# Designing a minibinder against ribosome maturation factor RimM

This site on RimM poses a mixed chemical problem: many acidic side chains lie among tyrosines, aliphatic patches and exposed backbone. A binder must make up for the water it strips from polar groups while fitting the nonpolar surface between them.

Target sequence: MEKDMEKLRLGKVTAAVGLKGELRVYPYTDYKEKFEEIDYVLIDERRFPIEKVRYMKDMAVLKLSGIDDRTGAEGYKGKELFIFRKDAPPLPEDTYYVKYLIGLDVLDEEGKRVGRLKEVMLYEAHDIYMIEPDDGEKPFPVPAVEEFIKEVDLEKKVIIVRLIEGLREL

Starting binder, 84 residues: METAREFARRKTIEFYEARGKVLSVSLEELERGPKSVIYRVTVDLERKRKNSDELVVDRRIFRAKAMPVKGKPPGTFKLLIDEF

Structure prediction before any mutation:
């Protein structure tokens, strides 16, 4: 229920295009073609079905139902586009986005709470999990490899990490 | 018993077949642990543009980590991905 009401940010309207109500959108993904995979966007909590998608270089251009002329479209400049998570393309069973790990509780191998996952920094080979500790010290990095990330349990919302000497001092 | 590579490939195909014709899937092993593996996955997908008969080919490149599932037999995995 709460998860189904979560919104995903898709992009930002940068301009009105043409005379028929099209919106030029800066996409927040490397794959702007994903706008063809969804049925609507939310702007200011209102649903707008997507009628057409086309592209201008690195931008998407969207024709939305109910925005039919240039004057209407100009009113949306600067607005962000969203979709409810439940209406985004579904993932296969047992498949999860790494970003869903942000906010999970982090425990050590003995089950003692360390803190929570604050951020995932994306790198070519493996990511870095930035852990915000409960004791008020600054966030510290943990490589997202099996040596250090022992378990990821999305049902229990817990990540088990192996802590070694010096990890927090980096 | 399904390998980490077979699992990652199957889940990738499962996701993309709903969106078009999968022309190819390749998995490059980036890092291997005792029970988990990280791949760079490259997918070529032939699809129709929205509301059109025009065919285009998308290339998606993402990282996928196949990890064991606690309490399940060896060869049971879950997949963590950065972006499909």
């Amino acid at each position: 229920m709460e998860k189904d009401m979560e919104k995903l940010r898709l992009g930002k309207v940068t301009a009105a295009v043409g005379l028929k109500g099209e919106l030029r959108v800066y996409p927040y993904t490397d794959y702007k073609e994903k706008f063809e995979e969804i049925d609507y966007v939310l702007i200011d909590e209102r649903r707008f079905p997507i009628e057409k998608v086309r592209y201008m270089k690195d931008m998407a251009v969207l024709k939305l139902s109910g925005i039919d002329d240039r004057t209407g479209a100009e009113g949306y400049k600067g607005k962000e586009l969203f979709i409810f998570r439940k209406d985004a393309p579904p993932l296969p069973e047992d498949t999860y986005y790494v970003k869903y790990l942000i906010g999970l509780d982090v425990l050590d191998e003995e089950g003692k709470r360390v803190g929570r996952l604050k951020e995932v920094m994306l790198y070519e080979a493996h990511d870095i999990y930035m852990i915000e500790p409960d004791d008020g010290e600054k966030p510290f990095p943990v490589p997202a490899v099996e040596e250090f990330i022992k378990e990821v349990d999305l049902e229990k919302k817990v990540i088990i990490v192996r802590l070694i000497e010096g990890l927090r001092e980096l | 018993m399904e390998t980490a590579r077979e699992f990652a490939r199957r889940k990738t195909i499962e996701f993309y077949e709903a969106r078009g014709k999968v022309l190819s899937v390749s998995l490059e092993e980036l890092e291997r642990g005792p029970k988990s593996v990280i791949y760079r996955v490259t997918v070529d997908l032939e699809r129709k543009r929205k509301n059109s008969d025009e065919l285009v080919v998308d290339r998606r490149i993402f990282r996928a980590k196949a990890m064991p599932v606690k309490g399940k037999p060896p060869g049971t995995f879950k997949l963590l991905i950065d972006e499909f």

All structures here are computed, as is every judgment that binding rises, falls or holds; nothing is measured. Substitutions are always in the binder, and each variant is compared with the parent sequence, the best design so far.

## 1. Positions 65 and 79

With alanine in place of Lys65 and aspartate in place of Leu79, predicted affinity falls sharply. No reliable pose emerges. In the parent, Lys65 hydrogen-bonds to the backbone of target Ala144, while Leu79 pairs its backbone with target Asp94 and Tyr96 and rests against Thr95. A carboxylate may be costly in that strand pairing.

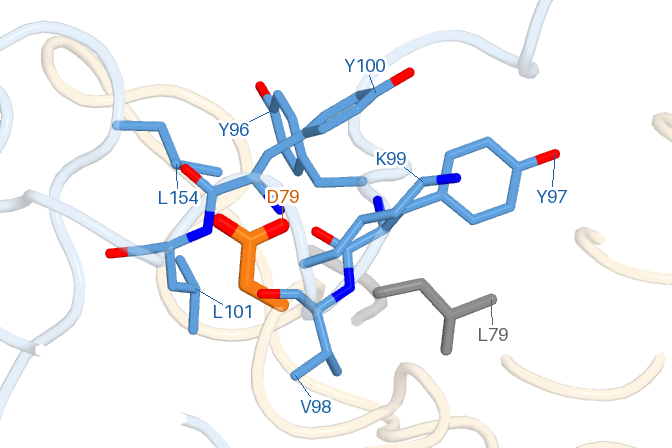
Aspartate in place of Leu79, overlaid on the parent's pose near target Tyr96 and Leu101, with the old side chain gray, the new orange and target residues blue. Here and below, any dashes link polar atoms that lie close in one sampled model; the text goes by what most predictions agree on, which may be fewer bonds.

## 2. Positions 7 and 83

Tryptophan in place of both Phe7 and Glu83 is predicted to underperform the parent badly. Position 7 only grazes the target either way. Trp83 lies against target Asp30, Lys34 and Tyr97, but gives up glutamate's hydrogen bond to Thr29 and salt bridge to Lys34. The ring may be too bulky here.

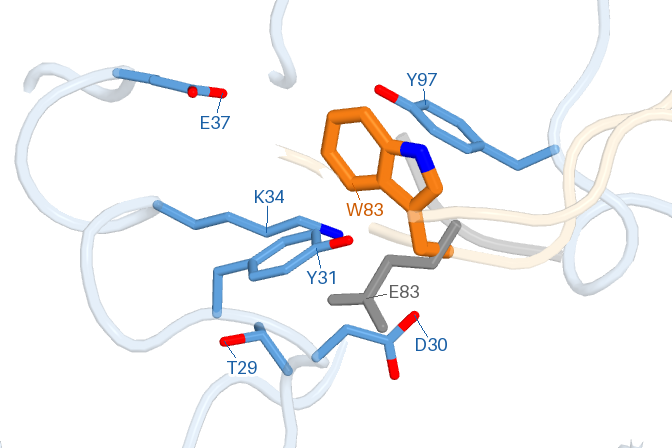
Tryptophan in place of Glu83, with target Asp30, Lys34 and Tyr97.

## 3. Positions 15 and 60

With tyrosine in place of Phe15 and methionine in place of Arg60, modelled binding is greatly reduced. No dependable pose results. Tyrosine adds a hydroxyl to a ring that sat against target Leu91 and Pro92, and methionine cannot reproduce arginine's salt bridge to target Glu37. Either could matter.

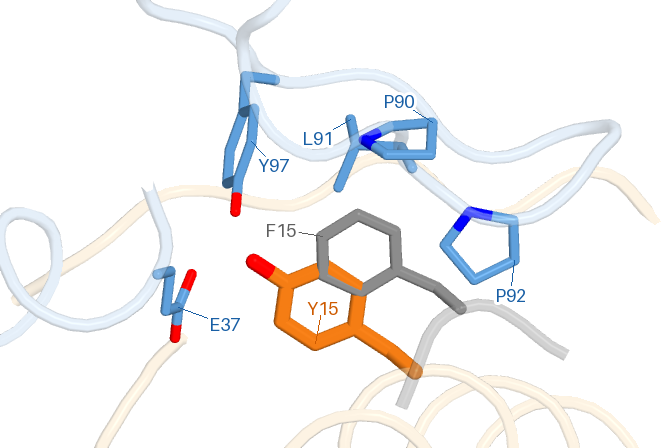
Tyrosine in place of Phe15, with target Leu91 and Pro92.

## 4. Positions 15 and 47

Judged against the parent, arginine in place of Phe15 with tryptophan in place of Arg47 confers much weaker predicted binding. Arg15 still meets target Leu91 and Pro92, but brings positive charge near Lys34. Trp47 touches target Glu33 and Glu36 without the former salt bridge to Glu36. Both changes plausibly worsen the charge match.

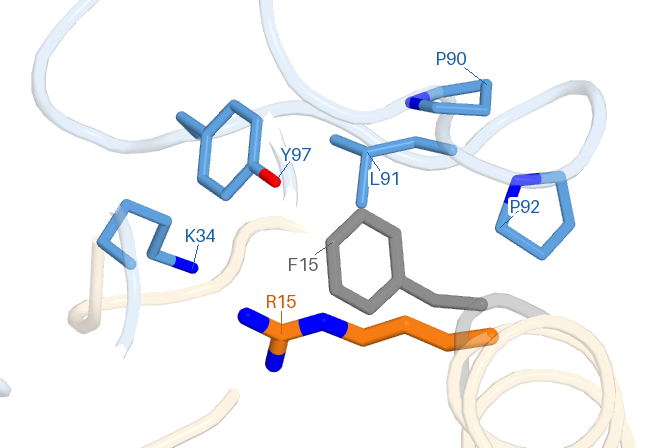
Arginine in place of Phe15, with target Lys34, Leu91 and Pro92.

## 5. Positions 63 and 70

If the binder takes methionine in place of Arg63 and asparagine in place of Lys70, its engagement is expected to suffer severely. Arg63's hydrogen bond to the target Tyr123 backbone and salt bridge to Asp127 disappear, as does Lys70's bridge to target Glu151. Neutral replacements apparently serve these acidic patches poorly.

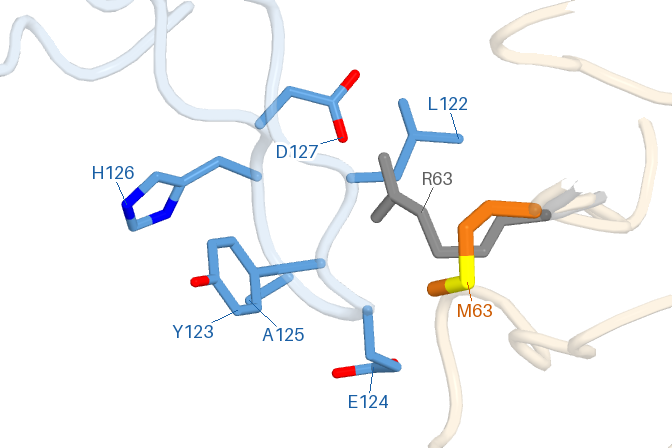
Methionine in place of Arg63, with target Tyr123, Glu124 and Asp127.

## 6. Positions 48 and 84

With arginine in place of Lys48 and threonine in place of Phe84, predicted affinity drops steeply. The pose becomes uncertain. Lys48 only brushed the target, whereas Phe84 leaned on target Leu91 and Thr95, making the lost ring the likelier cause.

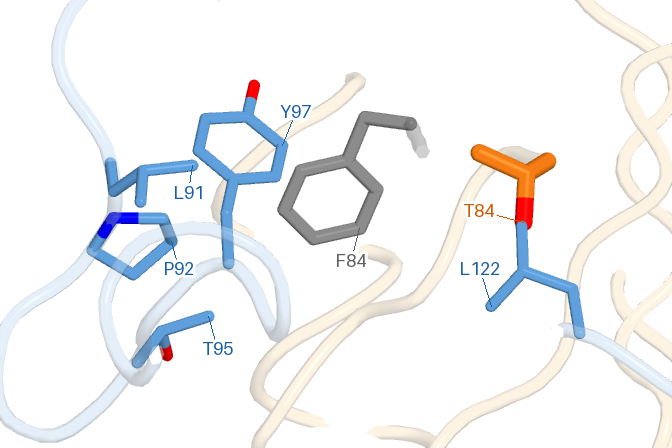
Threonine in place of Phe84, overlaid on the parent's pose near target Leu91 and Thr95.

## 7. Positions 65 and 81

Isoleucine in place of Lys65 with proline in place of Ile81 ranks far below the parent in predicted binding. The model finds no convincing pose. Ile81 pairs its backbone with target Tyr96 and Val98, and proline lacks the amide hydrogen such pairing needs. Isoleucine also cannot supply lysine's bond to target Ala144.

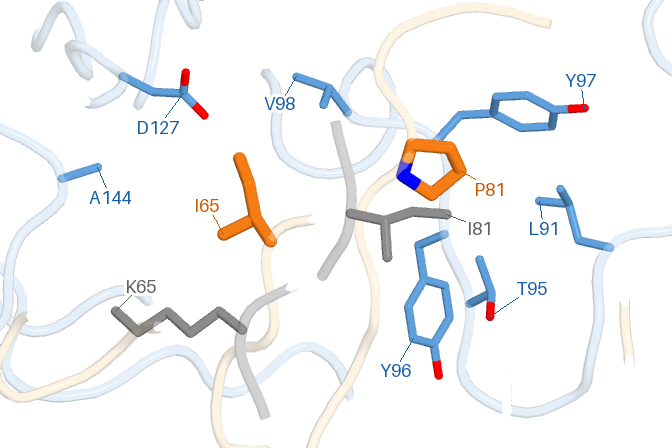
Proline in place of Ile81 and isoleucine in place of Lys65, with target Tyr96, Val98 and Ala144.

## 8. Positions 34 and 49

With asparagine in place of Pro34 and lysine in place of Arg49, predicted binding is roughly maintained. Asn34 exchanges proline's packing against target Glu146 for a backbone hydrogen bond, while Lys49 loses the salt bridge to target Glu36. These changes may offset each other, or both be minor. The parent stays.

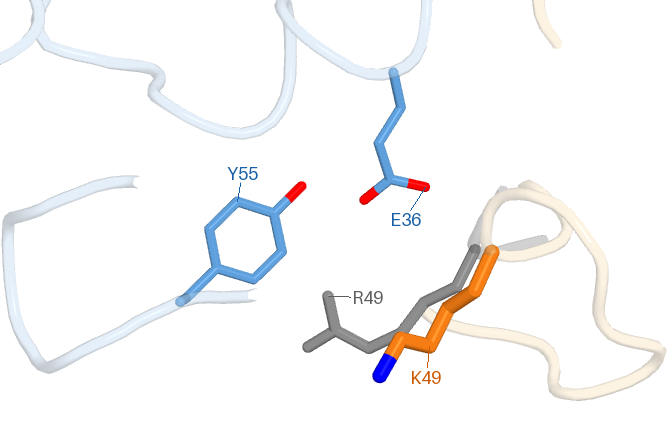
Lysine in place of Arg49, with target Glu36 and Tyr55.

## 9. Positions 78 and 79

Against the parent, alanine in place of Lys78 with glutamate in place of Leu79 gives greatly diminished computed binding. No trustworthy pose is found. Alanine lacks the reach that let Lys78 lie along target Asp94, Tyr96 and Val152, and position 79 again carries an acid near target Asp94.

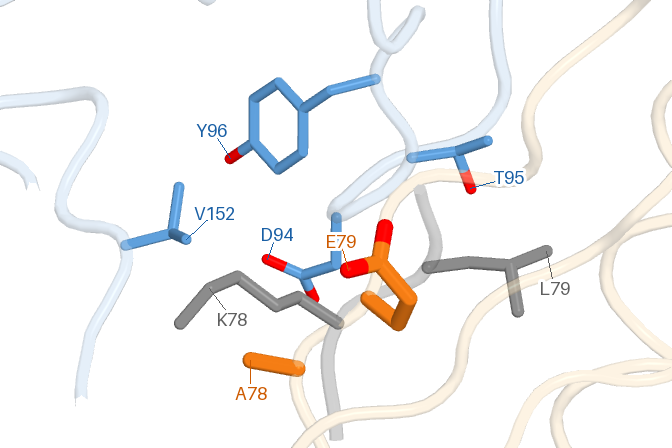
Alanine in place of Lys78 and glutamate in place of Leu79, overlaid on the parent's pose near target Asp94, Tyr96 and Val152.

## 10. Positions 60 and 81

If the binder adopts leucine in place of both Arg60 and Ile81, engagement will likely be badly impaired. The complex is not confidently modelled. Leucine can still pair its backbone at 81, so suspicion falls more on losing Arg60, which met target Tyr31 and Glu37.

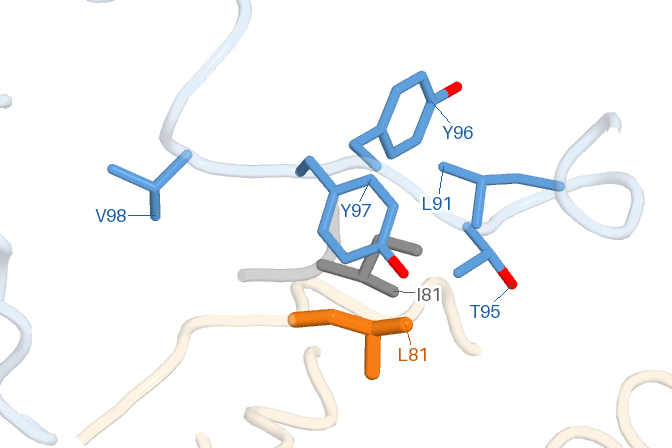
Leucine in place of Ile81, with target Tyr96, Tyr97 and Val98.

## 11. Positions 19 and 77

With lysine in place of Arg19 and arginine in place of Phe77, predicted affinity decreases. Position 19 leaves target Pro89 for a salt bridge with Glu37, and position 77 stays marginal. Contacts with target Ala125 and His126 lapse elsewhere, but the cause of the decline is unclear.

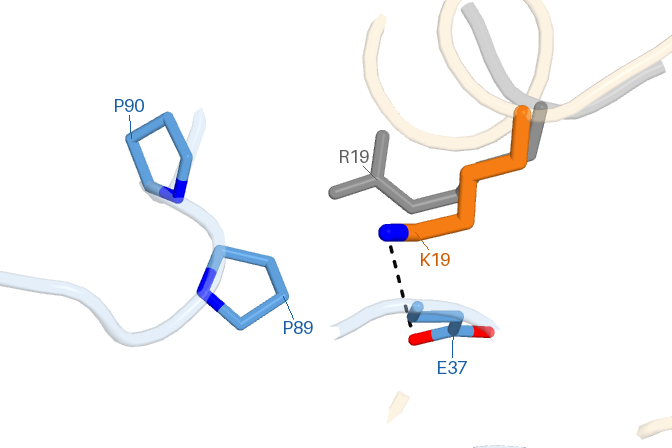
Lysine in place of Arg19, with target Glu37 and Pro89.

## 12. Positions 63 and 83

Glutamate in place of Arg63 with leucine in place of Glu83 is computed to underperform the parent. Glu63 loses the bonds to target Tyr123 and Asp127, as expected for an acid facing acids. Leu83 settles against target Asp30 and Tyr31, though the charge reversal may mask its effect.

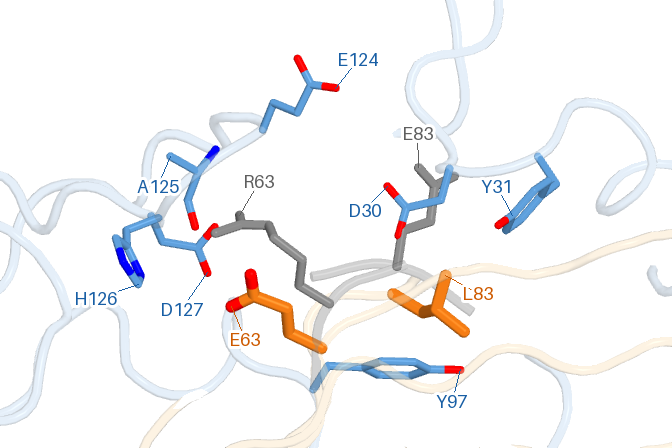
Glutamate in place of Arg63 and leucine in place of Glu83, with target Asp30, Tyr31 and Asp127.

## 13. Positions 7 and 70

With asparagine in place of Phe7 and arginine in place of Lys70, binding is presumably reduced. Arg70 keeps the salt bridge to target Glu151 but not lysine's packing. Phe7 hardly reached the target, so any cost there may lie in the binder's own fold.

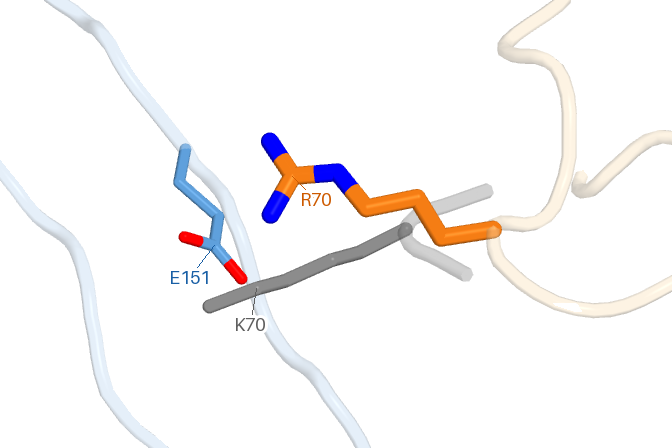
Arginine in place of Lys70, with target Glu151.

## 14. Positions 33 and 61

Judged against the parent, glutamate in place of Gly33 with threonine in place of Ile61 confers improved predicted binding. Where glycine offered almost nothing, Glu33 lies against target Val145 and Glu146 and hydrogen-bonds to the latter's backbone, perhaps outweighing the nearby like charge. Thr61 keeps the backbone bond to target Tyr31. Both substitutions enter the parent sequence.

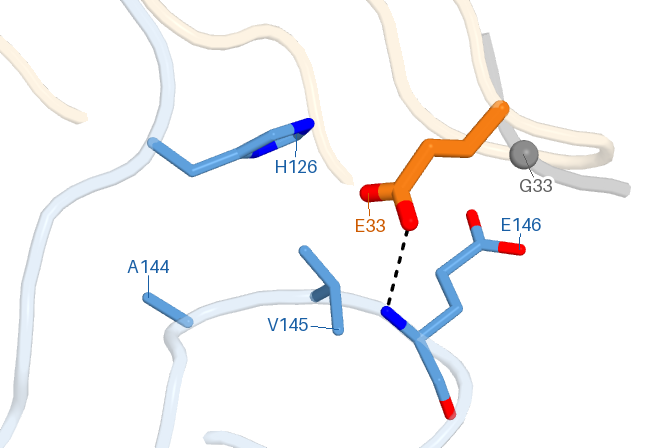
Glutamate in place of Gly33, with target Val145 and Glu146.

## 15. Positions 31 and 33

If the binder takes tyrosine in place of Glu31 and serine in place of Glu33, engagement is expected to weaken. Position 31 remains peripheral. Ser33 hydrogen-bonds to target Glu146 but loses glutamate's packing, and binder Ser36 loses its bonds to Glu146. This suggests that side-chain length at 33 matters.

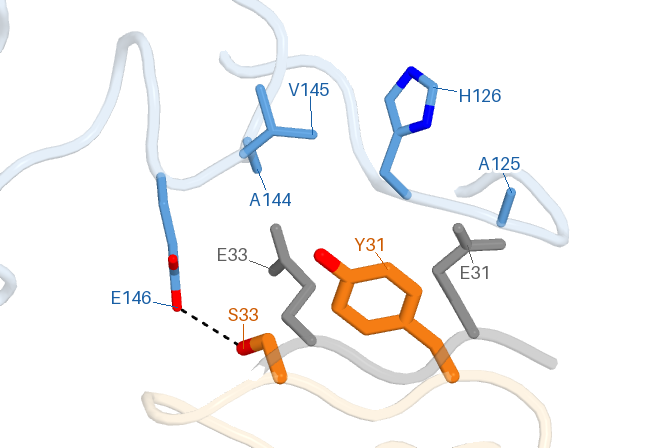
Tyrosine in place of Glu31 and serine in place of Glu33, with target Ala125, Val145 and Glu146.

## 16. Positions 65 and 81

With glutamine in place of Lys65 and leucine in place of Ile81, predicted affinity declines. Leu81 preserves the strand pairing and the contact with target Tyr97, while Gln65 loses the hydrogen bond to target Ala144. That points toward position 65, without isolating it.

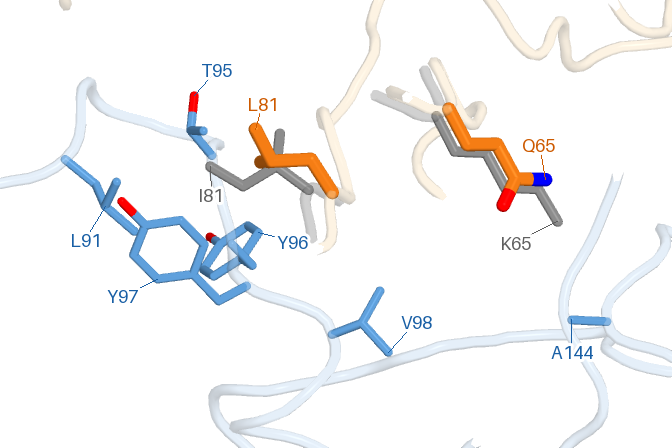
Glutamine in place of Lys65 and leucine in place of Ile81, with target Tyr97 and Ala144.

## 17. Positions 78 and 79

Arginine in place of Lys78 with alanine in place of Leu79 is predicted to perform like the parent. Arg78 stays against target Tyr96 and trades Val152 for a salt bridge with Glu155. Ala79 keeps the backbone pairing, suggesting that variants 1 and 9 did not suffer simply from losing leucine's bulk. The parent is retained.

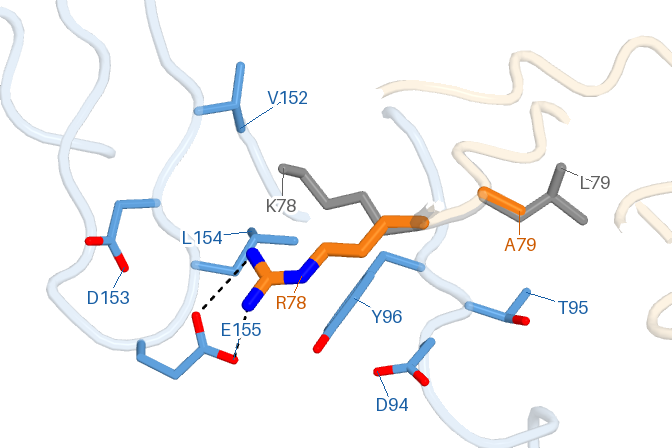
Arginine in place of Lys78 and alanine in place of Leu79, with target Thr95, Tyr96 and Glu155.

## 18. Positions 45 and 83

With phenylalanine in place of Leu45 and isoleucine in place of Glu83, modelled binding is enhanced. Ile83 gives up the salt bridge to target Lys34 and rests against Asp30 and Tyr31. Position 45 makes no stable target contact either way, but could act through the fold. Since leucine at 83 made similar contacts in a weaker variant, isoleucine cannot take sole credit. Both substitutions are kept.

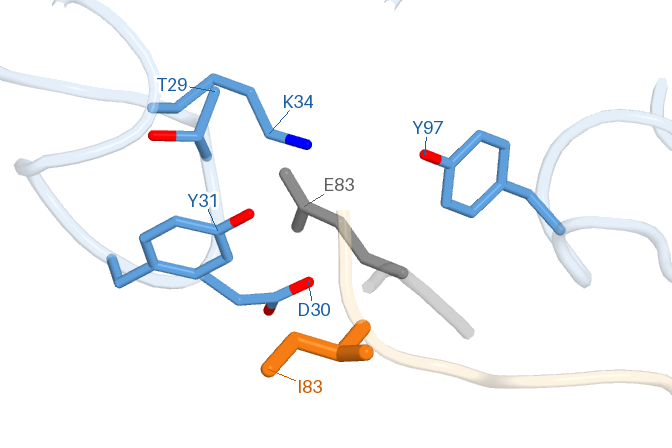
Isoleucine in place of Glu83, with target Asp30, Tyr31 and Lys34.

## What this target wants

Variant 18 is the best design, carrying Glu33, Phe45, Thr61 and Ile83. Its interface is confidently modelled, and its predicted binding far exceeds that of the starting design.

Final sequence: METAREFARRKTIEFYEARGKVLSVSLEELEREPKSVIYRVTVDFERKRKNSDELVVDRRTFRAKAMPVKGKPPGTFKLLIDIF

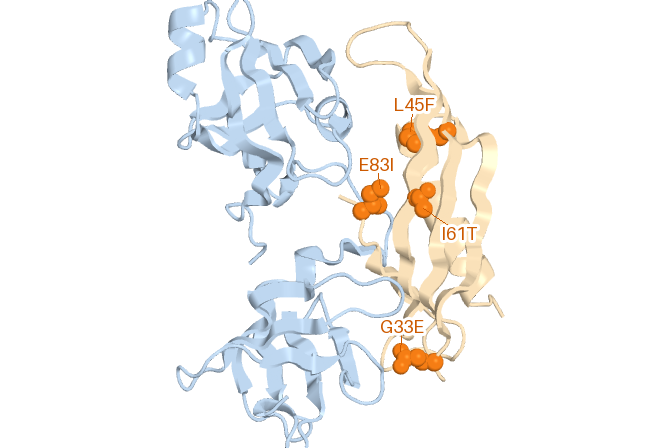
The final complex, with the target pale blue, the binder pale orange and side chains that differ from the start as orange spheres.

Because substitutions came in pairs, preferences at single positions are inferences. The predictions favor an intact strand at binder positions 79 to 81, paired with target Asp94, Tyr96 and Val98. Uncharged aliphatic side chains suit 79 and 81, beside a long basic residue at 78.

They also favor keeping binder Arg47, Arg63 and Lys70 opposite target Glu36, Asp127 and Glu151, Lys65 at the target Ala144 backbone, and Arg60 against target Tyr31. Phenylalanine suits binder positions 15 and 84. The improved designs add glutamate at 33, long enough to lie against target Val145 and Glu146, and then isoleucine at 83.

The predictions disfavor acids at binder positions 63 and 79, proline at 81, tryptophan at 83, and neutral replacements for the basic residues above.